Biochemist: The target is a bacterial winged helix-turn-helix transcriptional regulator: MSGKPNAGQLWIVLARCHRALSLLVERSVASAGLGLSDFMILEALLHKGPLTIGEIQTKVLLASGSMTAAADRLERKGCIVRKPDAHDRRAKVLELTREGKKLMTRIFGRHMAELESWMSVLSHKEMEEVYTTLKKLGLHSAAIYEAGDATPQAATENRERHNTQQKGTS

The starting minibinder is: MTNFEEYSFSQLMQEVEKRFGSDLLAAIMQASEKQLDQMIEAAENNEELSEEDRQLLVVYIKNMKQLYFGL

Co-folded model of the target and the binder:
């Protein structure tokens, strides 16, 4: 009799695993005086440079609470500044201050150490297998989503406009 | 001779900060992929670094590159 997991069971296990780890992260950053959203904004800005809130939300691995409220708190703490986006004057670009960079450099090291401790139940081999398998599944899923993201009407209009130009020049 | 390949990422970070200071650690954390490649080459060719310090920097920078640009 096969005990093989099905896709629904895998989906549930992935969701539960992500939730359990997220709770540990939230508790850890709270001990450092940060909300989870505070930490996620700082982490994104540290590694990706200046971003709008919309861009941060797209890149966030752990989502909780209002990102706008977190940005306000971080600005009041002197950890970030807001600047108008050069390409969309209605959008604001967030950027780390020197103090924000120093804070995150200290906290990021502890965060990595804690993740290593929390995941130590996995052997090195298990870690590699999980990493490889989840990367494969995630990339494939993203490709499926992106393939369906364009509206059929917009894609058709672009192709028709392109073909008309080609036929007109022959 | 210390085998930094066996260090965890957090252990590498702590050792880099200890030997080279917070400013270098932060600079590496904030670097683009191209800048990380340049830093690896610079560290590998820096004859003023001890062999151990050179190995530490190269291993750390490669791990940082893999963490944020290896997907």
């Amino acid at each position: 009799m096969s005990g093989k997991p099905n896709a629904g069971q895998l989906w549930i296990v992935l969701a539960r695993c992500h939730r359990a780890l997220s709770l540990l992260v939230e508790r850890s950053v709270a001990s450092a005086g940060l909300g989870l959203s505070d930490f996620m904004i700082l982490e994104a800005l540290l590694h990706k440079g200046p971003l709008t809130i919309g861009e941060i939300q797209t890149k966030v691995l752990l989502a909780s609470g209002s990102m706008t409220a977190a940005a306000d708190r971080l600005e009041r703490k002197g950890c970030i500044v807001r600047k108008p986006d050069a390409h969309d004057r209605r959008a604001k670009v967030l950027e780390l201050t020197r103090e924000g960079k120093k804070l995150m450099t200290r906290i990021f090291g502890r965060h990595m150490a804690e993740l290593e401790s929390w995941m130590s139940v996995l052997s090195h081999k298990e870690m590699e297998e999980v990493y490889t398998t989840l990367k494969k599944l995630g990339l494939h899923s993203a490709a499926i989503y992106e393939a369906g993201d364009a509206t059929p009407q917009a894609a058709t209009e672009n192709r028709e406009r392109h073909n008309t130009q080609q036929k007109g020049t022959s | 001779m210390t085998n930094f390949e066996e260090y965890s990422f957090s252990q590498l970070m702590q050792e880099v900060e200890k030997r080279f200071g917070s400013d270098l650690l932060a600079a590496i954390m904030q670097a683009s992929e191209k800048q990380l490649d340049q830093m690896i080459e610079a560290a590998e060719n820096n004859e003023e670094l001890s062999e151990e310090d050179r190995q530490l920097l190269v291993v750390y920078i490669k791990n940082m590159k893999q963490l944020y640009f290896g997907l």

Structural biologist: All the structures and binding outcomes here are predictions from modeled complexes, not measurements.

Biochemist: Round one is L71W, at the binder's C-terminus. The starting design has no reliable placement, so L71 has no known partners. Does the edit make binding less effective?

Structural biologist: No, about equally effective in the prediction. W71 lies against the target's G138 and L139, but that alone seems insufficient. The start remains our reference.

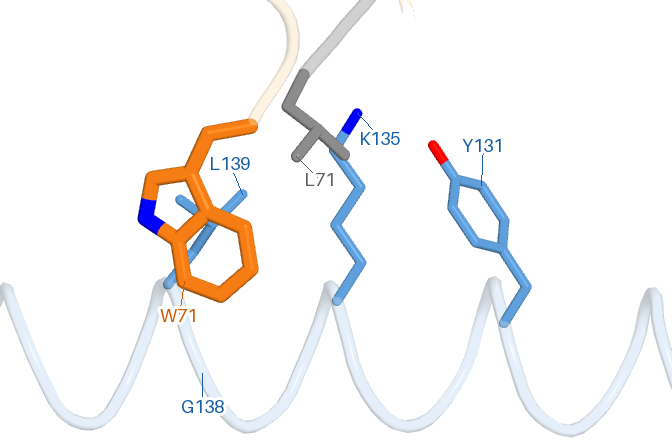
L71W near target Y131, K135, G138 and L139, with the old side chain gray, the new one orange and target residues blue. Each close-up shows one of several predicted models, with close polar atoms joined by dashes; the text counts only contacts that most of the models share.

Biochemist: If we make L71E instead, do we lose affinity?

Structural biologist: No, predicted affinity is kept. The binder still has no settled position, and the reference stands.

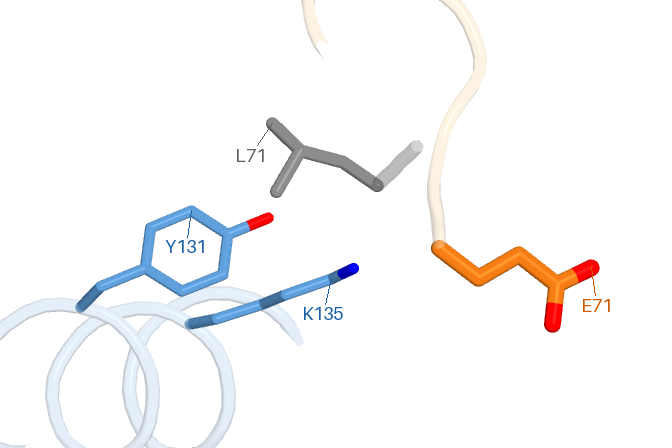
L71E with target Y131 and K135.

Biochemist: Next come S10D in helix 1, A26P in helix 2, Y68I in helix 4 and L71G, all without established contacts. Claim: this variant beats the reference. Agree?

Structural biologist: Disagree; it is predicted to bind worse. Proline can disrupt a helix, but with no dependable complex I cannot single out a cause.

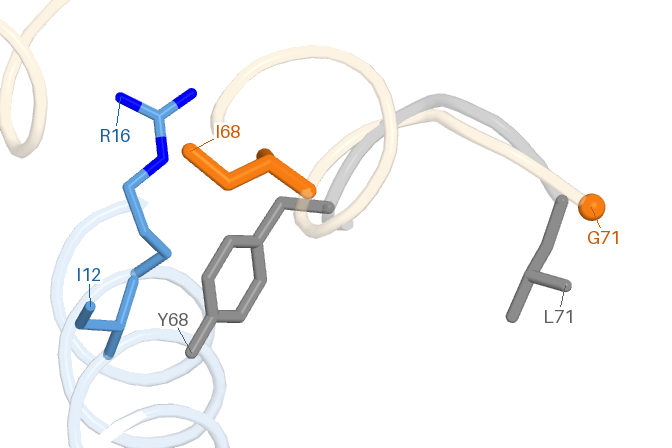
Y68I and L71G near target I12 and R16, with the old binder laid onto the new pose.

Biochemist: I'm curious whether S10L and M29I, with the loop edits T2S and E48D, hold the target more firmly. Again, the old residues have no known partners.

Structural biologist: No, less firmly in the model. The placement stays uncertain, so contacts cannot explain it.

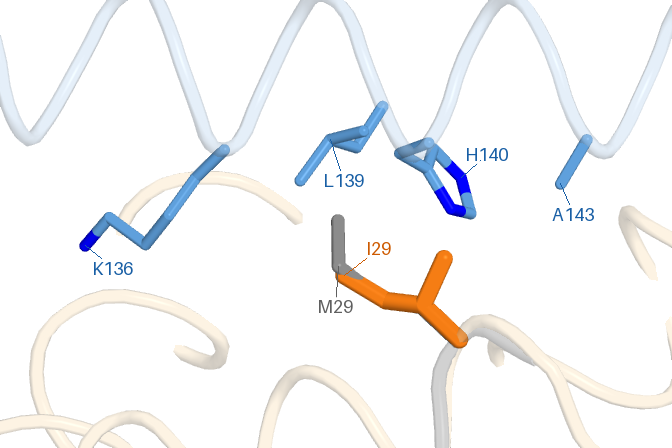
M29I near target K136, L139, H140 and A143, with the old binder laid onto the new pose.

Biochemist: Is S10M alone deleterious, with that serine's surroundings still unknown?

Structural biologist: Yes, it is predicted to be. There is still no trustworthy complex, though a longer, greasier side chain may not suit position 10.

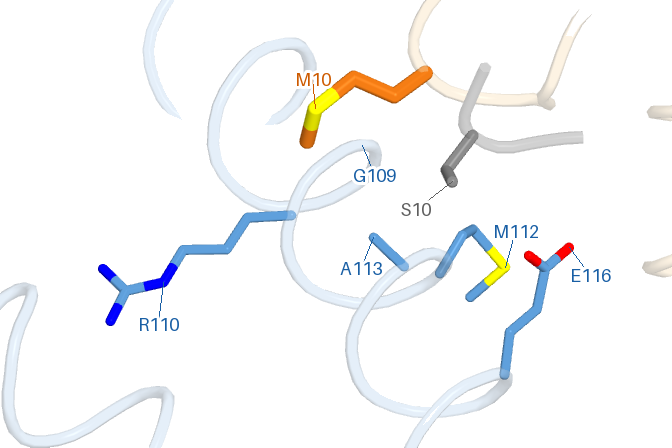
S10M with target G109, R110, M112, A113 and E116.

Biochemist: Does Q55N, shortening an unplaced helix 4 residue, make the binder less effective?

Structural biologist: No, the computed binding is about the same and the docking remains unresolved. We keep the start.

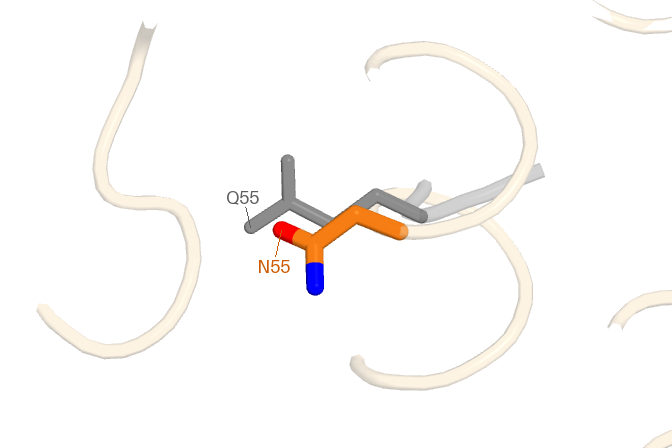
Q55N, with no target residue close enough to draw.

Biochemist: Y68 has no established partner either. If we make Y68K, do we lose affinity?

Structural biologist: No, we gain predicted affinity, and the binder takes a definite position. K68 hydrogen-bonds to the target's L46 backbone and rests against H47, while its own backbone bonds to target K48. Lysine's long, flexible chain probably lets its amine reach an exposed carbonyl. This becomes the reference.

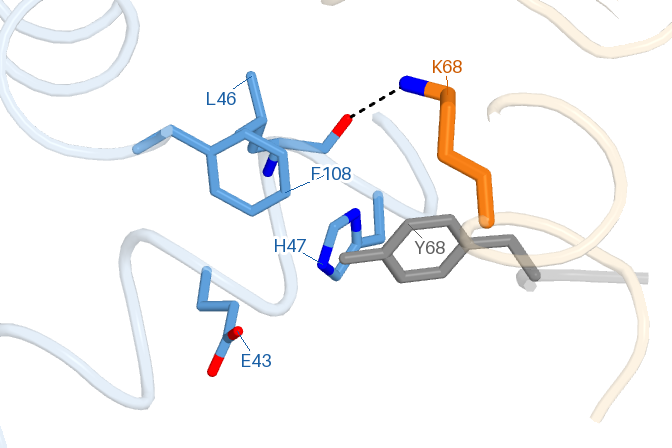
Y68K with target E43, L46, H47 and F108.

Biochemist: In this reference, L71 just grazes the target's Y131 and K135. Claim: adding L71W now makes a better binder.

Structural biologist: Agree, it is predicted to bind better. W71 packs against target K135, G138 and L139, although binder F9 loses contact with F108 and binder G70 loses its backbone bond to K135. Glycine leaves room on a helix surface that a broad indole can plausibly cover. The edit was neutral earlier, so its benefit seems to depend on K68. We carry both forward.

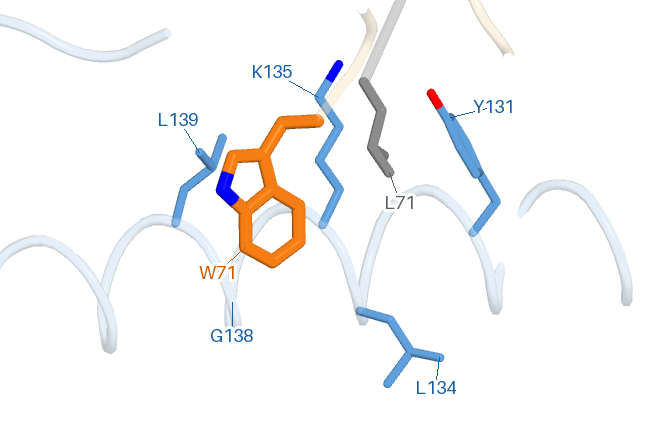
L71W with target Y131, L134, K135, G138 and L139.

Biochemist: Now A26V, Q30T, Y60F and M64R. A26 touches target T105, Q30 touches K101 and hydrogen-bonds to T105, Y60 has no consistent partner, and M64 brushes F108. Is the target held more firmly?

Structural biologist: Yes, far more firmly in the prediction. V26 spans target K101, K102 and T105, T30 keeps only K101, and F60 stays unengaged. R64 hydrogen-bonds to the L46 backbone and to H47. Elsewhere, binder S8 gains contact with E116, F9 with F108 and L25 with T105, while M13 leaves F108. Valine's extra bulk and arginine's hydrogen-bond donors could both help, but no edit is isolated. All four enter the reference.

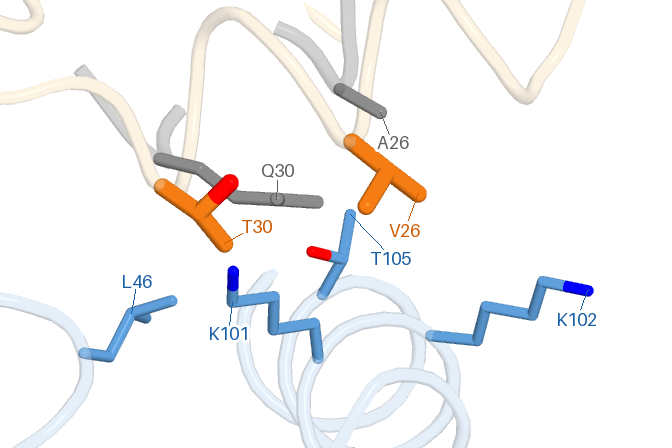
Q30T and A26V with target L46, K101, K102 and T105.

Biochemist: W71 covers target K135, G138 and L139, and its backbone bonds to K135. Is W71E deleterious?

Structural biologist: Yes, severely, by prediction, and the binder loses its defined placement. A charged carboxylate probably cannot replace the ring's nonpolar packing, even beside a lysine. In round two there was presumably no settled interface to lose.

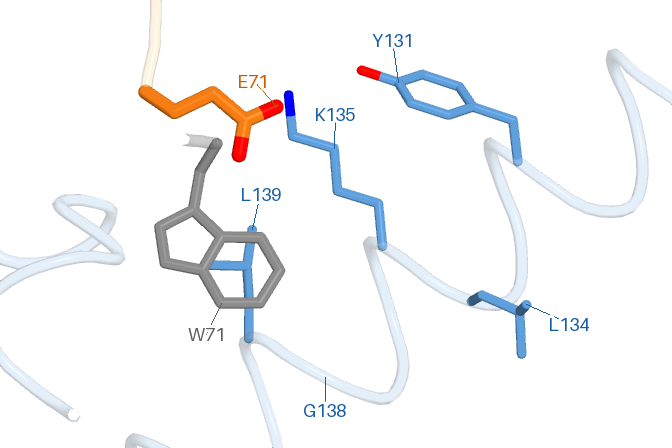
W71E with target Y131, L134, K135, G138 and L139.

Biochemist: The binder's loop residue F69 only skims target K48. Does F69E make binding less effective?

Structural biologist: No, it is predicted to be about equally effective. E69 finds no lasting partner, suggesting this position contributes little. W71 also loses its contacts with K135 and L139, and the contacts don't explain why that costs so little. The reference keeps F69.

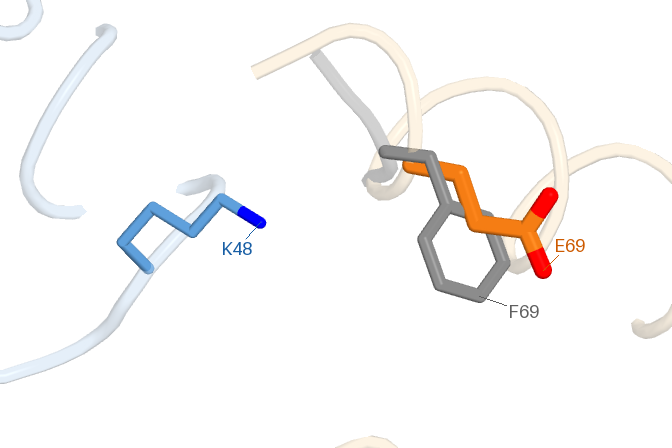
F69E with target K48.

Biochemist: Take F9L, L25R, F69L and W71Y. F9 packs against target F108 and M112, with a backbone bond to E116. L25 meets T105, F69 skims K48, and W71 covers its patch around G138. Do we lose affinity?

Structural biologist: Yes, predicted affinity falls sharply, and no reliable complex remains. Shrinking F9 and W71 while putting a charge at 25 may undermine several patches at once; their shares cannot be separated.

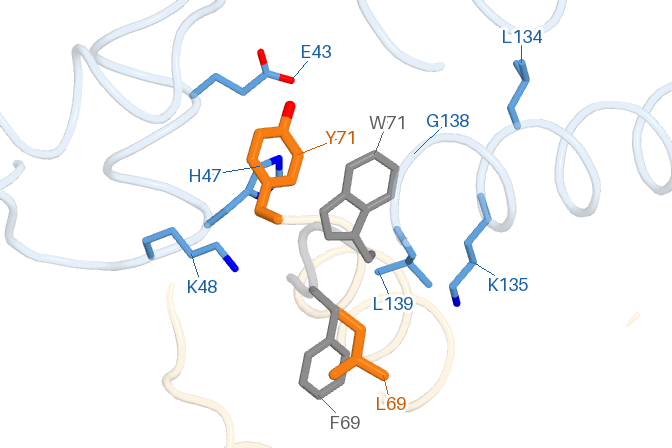
W71Y and F69L near target E43, H47, K48, L134, K135, G138 and L139, with the variant laid onto the earlier design's pose.

Biochemist: M29 lies against the target's T105 and F108. Claim: M29A is a better binder than the reference.

Structural biologist: Disagree; it is predicted to bind far worse, with no settled docking. Alanine likely leaves a gap where methionine's flexible, nonpolar chain bridged those residues.

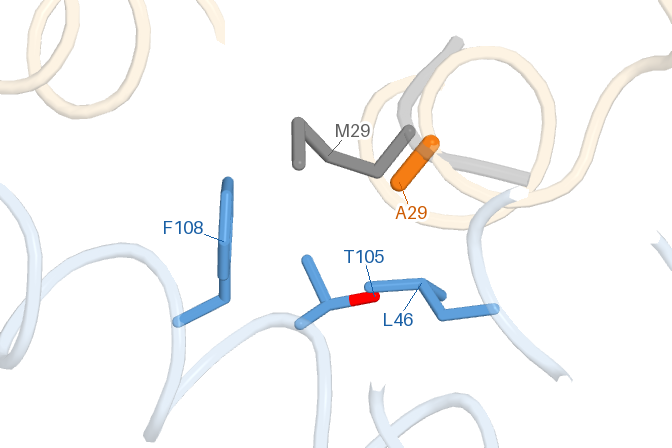
M29A with target L46, T105 and F108.

Biochemist: Consider S10Q, K68W, G70E and W71Q. S10 touches target M112 and A113 and bonds to E116 through both side chain and backbone. K68 now bonds to the H47 backbone and to K48, G70 has no regular partner, and W71 sits as before. Is the target bound more firmly?

Structural biologist: No, much less firmly in the model, and the placement becomes uncertain. Losing K68 and W71, which each helped individually, is a plausible cause, though the other edits may contribute.

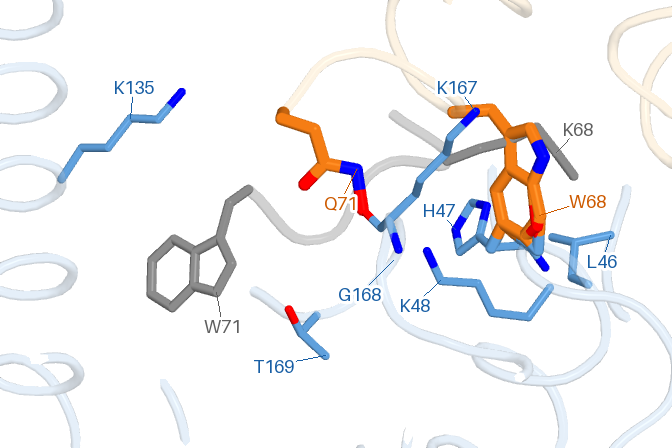
K68W and W71Q with target L46, H47, K48, K135, K167, G168 and T169.

Biochemist: What about S8G, M29L, L67F and K68L? S8 hydrogen-bonds to target E116, M29 spans T105 and F108, L67 touches F108, and K68 holds H47 and K48. Are they deleterious?

Structural biologist: Yes, strongly so in the prediction. G8 hardly reaches E116, L29 keeps only T105, and L68 touches H47 without hydrogen bonds. F67 spreads across H47, F108 and M112, but V26 loses K101 and K102, and W71 no longer packs against K135. Extra aromatic contact apparently cannot offset the combined losses.

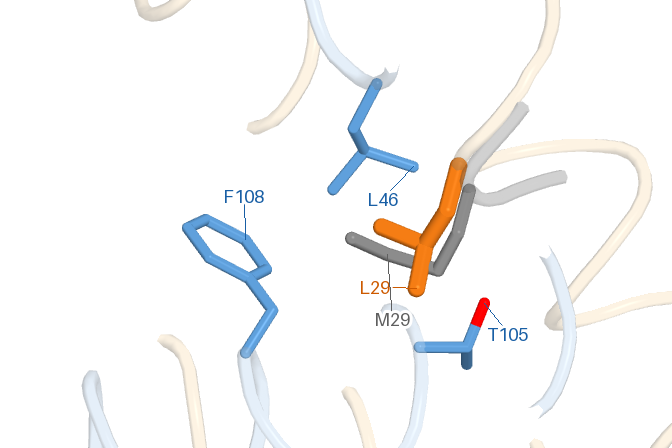
M29L with target L46, T105 and F108.

Biochemist: S10 sits against target M112 and A113, bonded to E116. Does S10F alone make binding less effective?

Structural biologist: Yes, far less effective, as modeled. F10 touches G109 and A113 but makes no bonds to E116. Binder F69 gains H47, yet S8's packing against E116, F9's backbone bond to it and K68's backbone bond to K48 disappear. The ring probably displaces the start of helix 1. A need for a small hydroxyl-bearing residue would fit every substitution tried here.

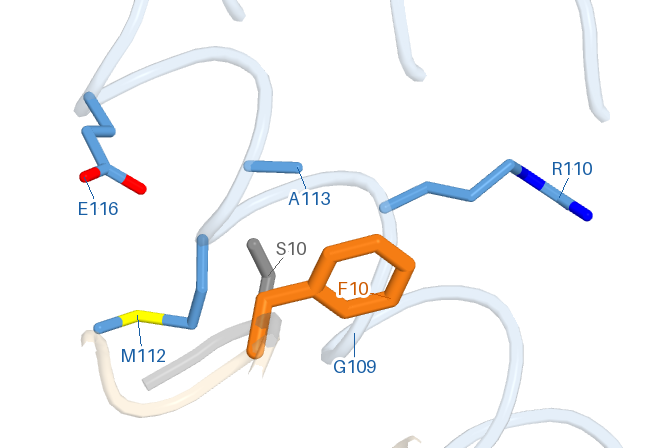
S10F with target G109, R110, M112, A113 and E116.

Biochemist: Then F9Y, L25I, L67Y and F69D. F9 engages target F108, M112 and E116, L25 meets T105, L67 meets F108, and F69 brushes K48. Do we lose affinity?

Structural biologist: Yes, computed affinity drops steeply. Y9 keeps the old contacts and Y67 adds H47 and M112, but I25 scarcely reaches T105 and D69 has no partner. V26 loses K101, and W71 loses K135. A bulkier residue at 67 may shift the binder, as it might have with F67, but neither is tested alone.

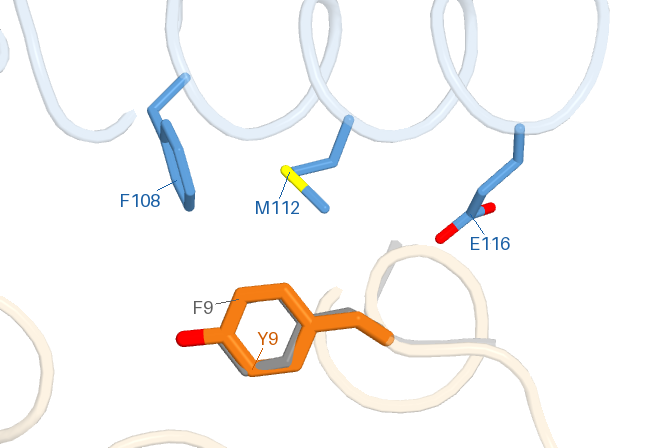
F9Y with target F108, M112 and E116.

Biochemist: Which design comes out best overall?

Structural biologist: The round nine reference, with A26V, Q30T, Y60F, M64R, Y68K and L71W. It is predicted to bind far better than the start, through a confidently modeled interface: MTNFEEYSFSQLMQEVEKRFGSDLLVAIMTASEKQLDQMIEAAENNEELSEEDRQLLVVFIKNRKQLKFGW

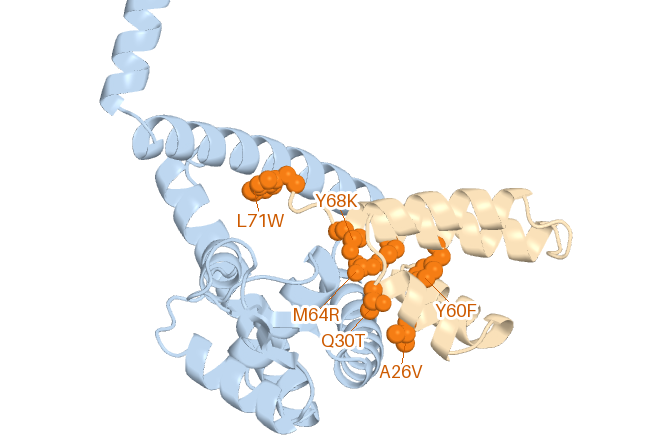
The final complex, with the target pale blue, the binder pale orange and side chains that differ from the start as orange spheres.

Biochemist: So what does this target want from a binder?

Structural biologist: The predictions favor nonpolar packing along the target helix from K101 to A113, with hydrogen bonds around it. Binder M29 spans T105 and F108, supported by F9, M13, L25, V26, T30 and L67. Small serines at 8 and 10 meet E116. Long hydrogen-bond donors, K68 and R64, engage the target's L46 to K48 stretch, and tryptophan at 71 covers G138 and its neighbors.

The clearest support, from single edits, is for S10, M29, K68 and W71, while position 69 appears tolerant. The models argue against bulk at 10, trimming 29 to alanine and an acid in place of W71. Larger rings at 67 also warrant caution, since both appear only in variants with much weaker predicted binding, despite touching more of the target.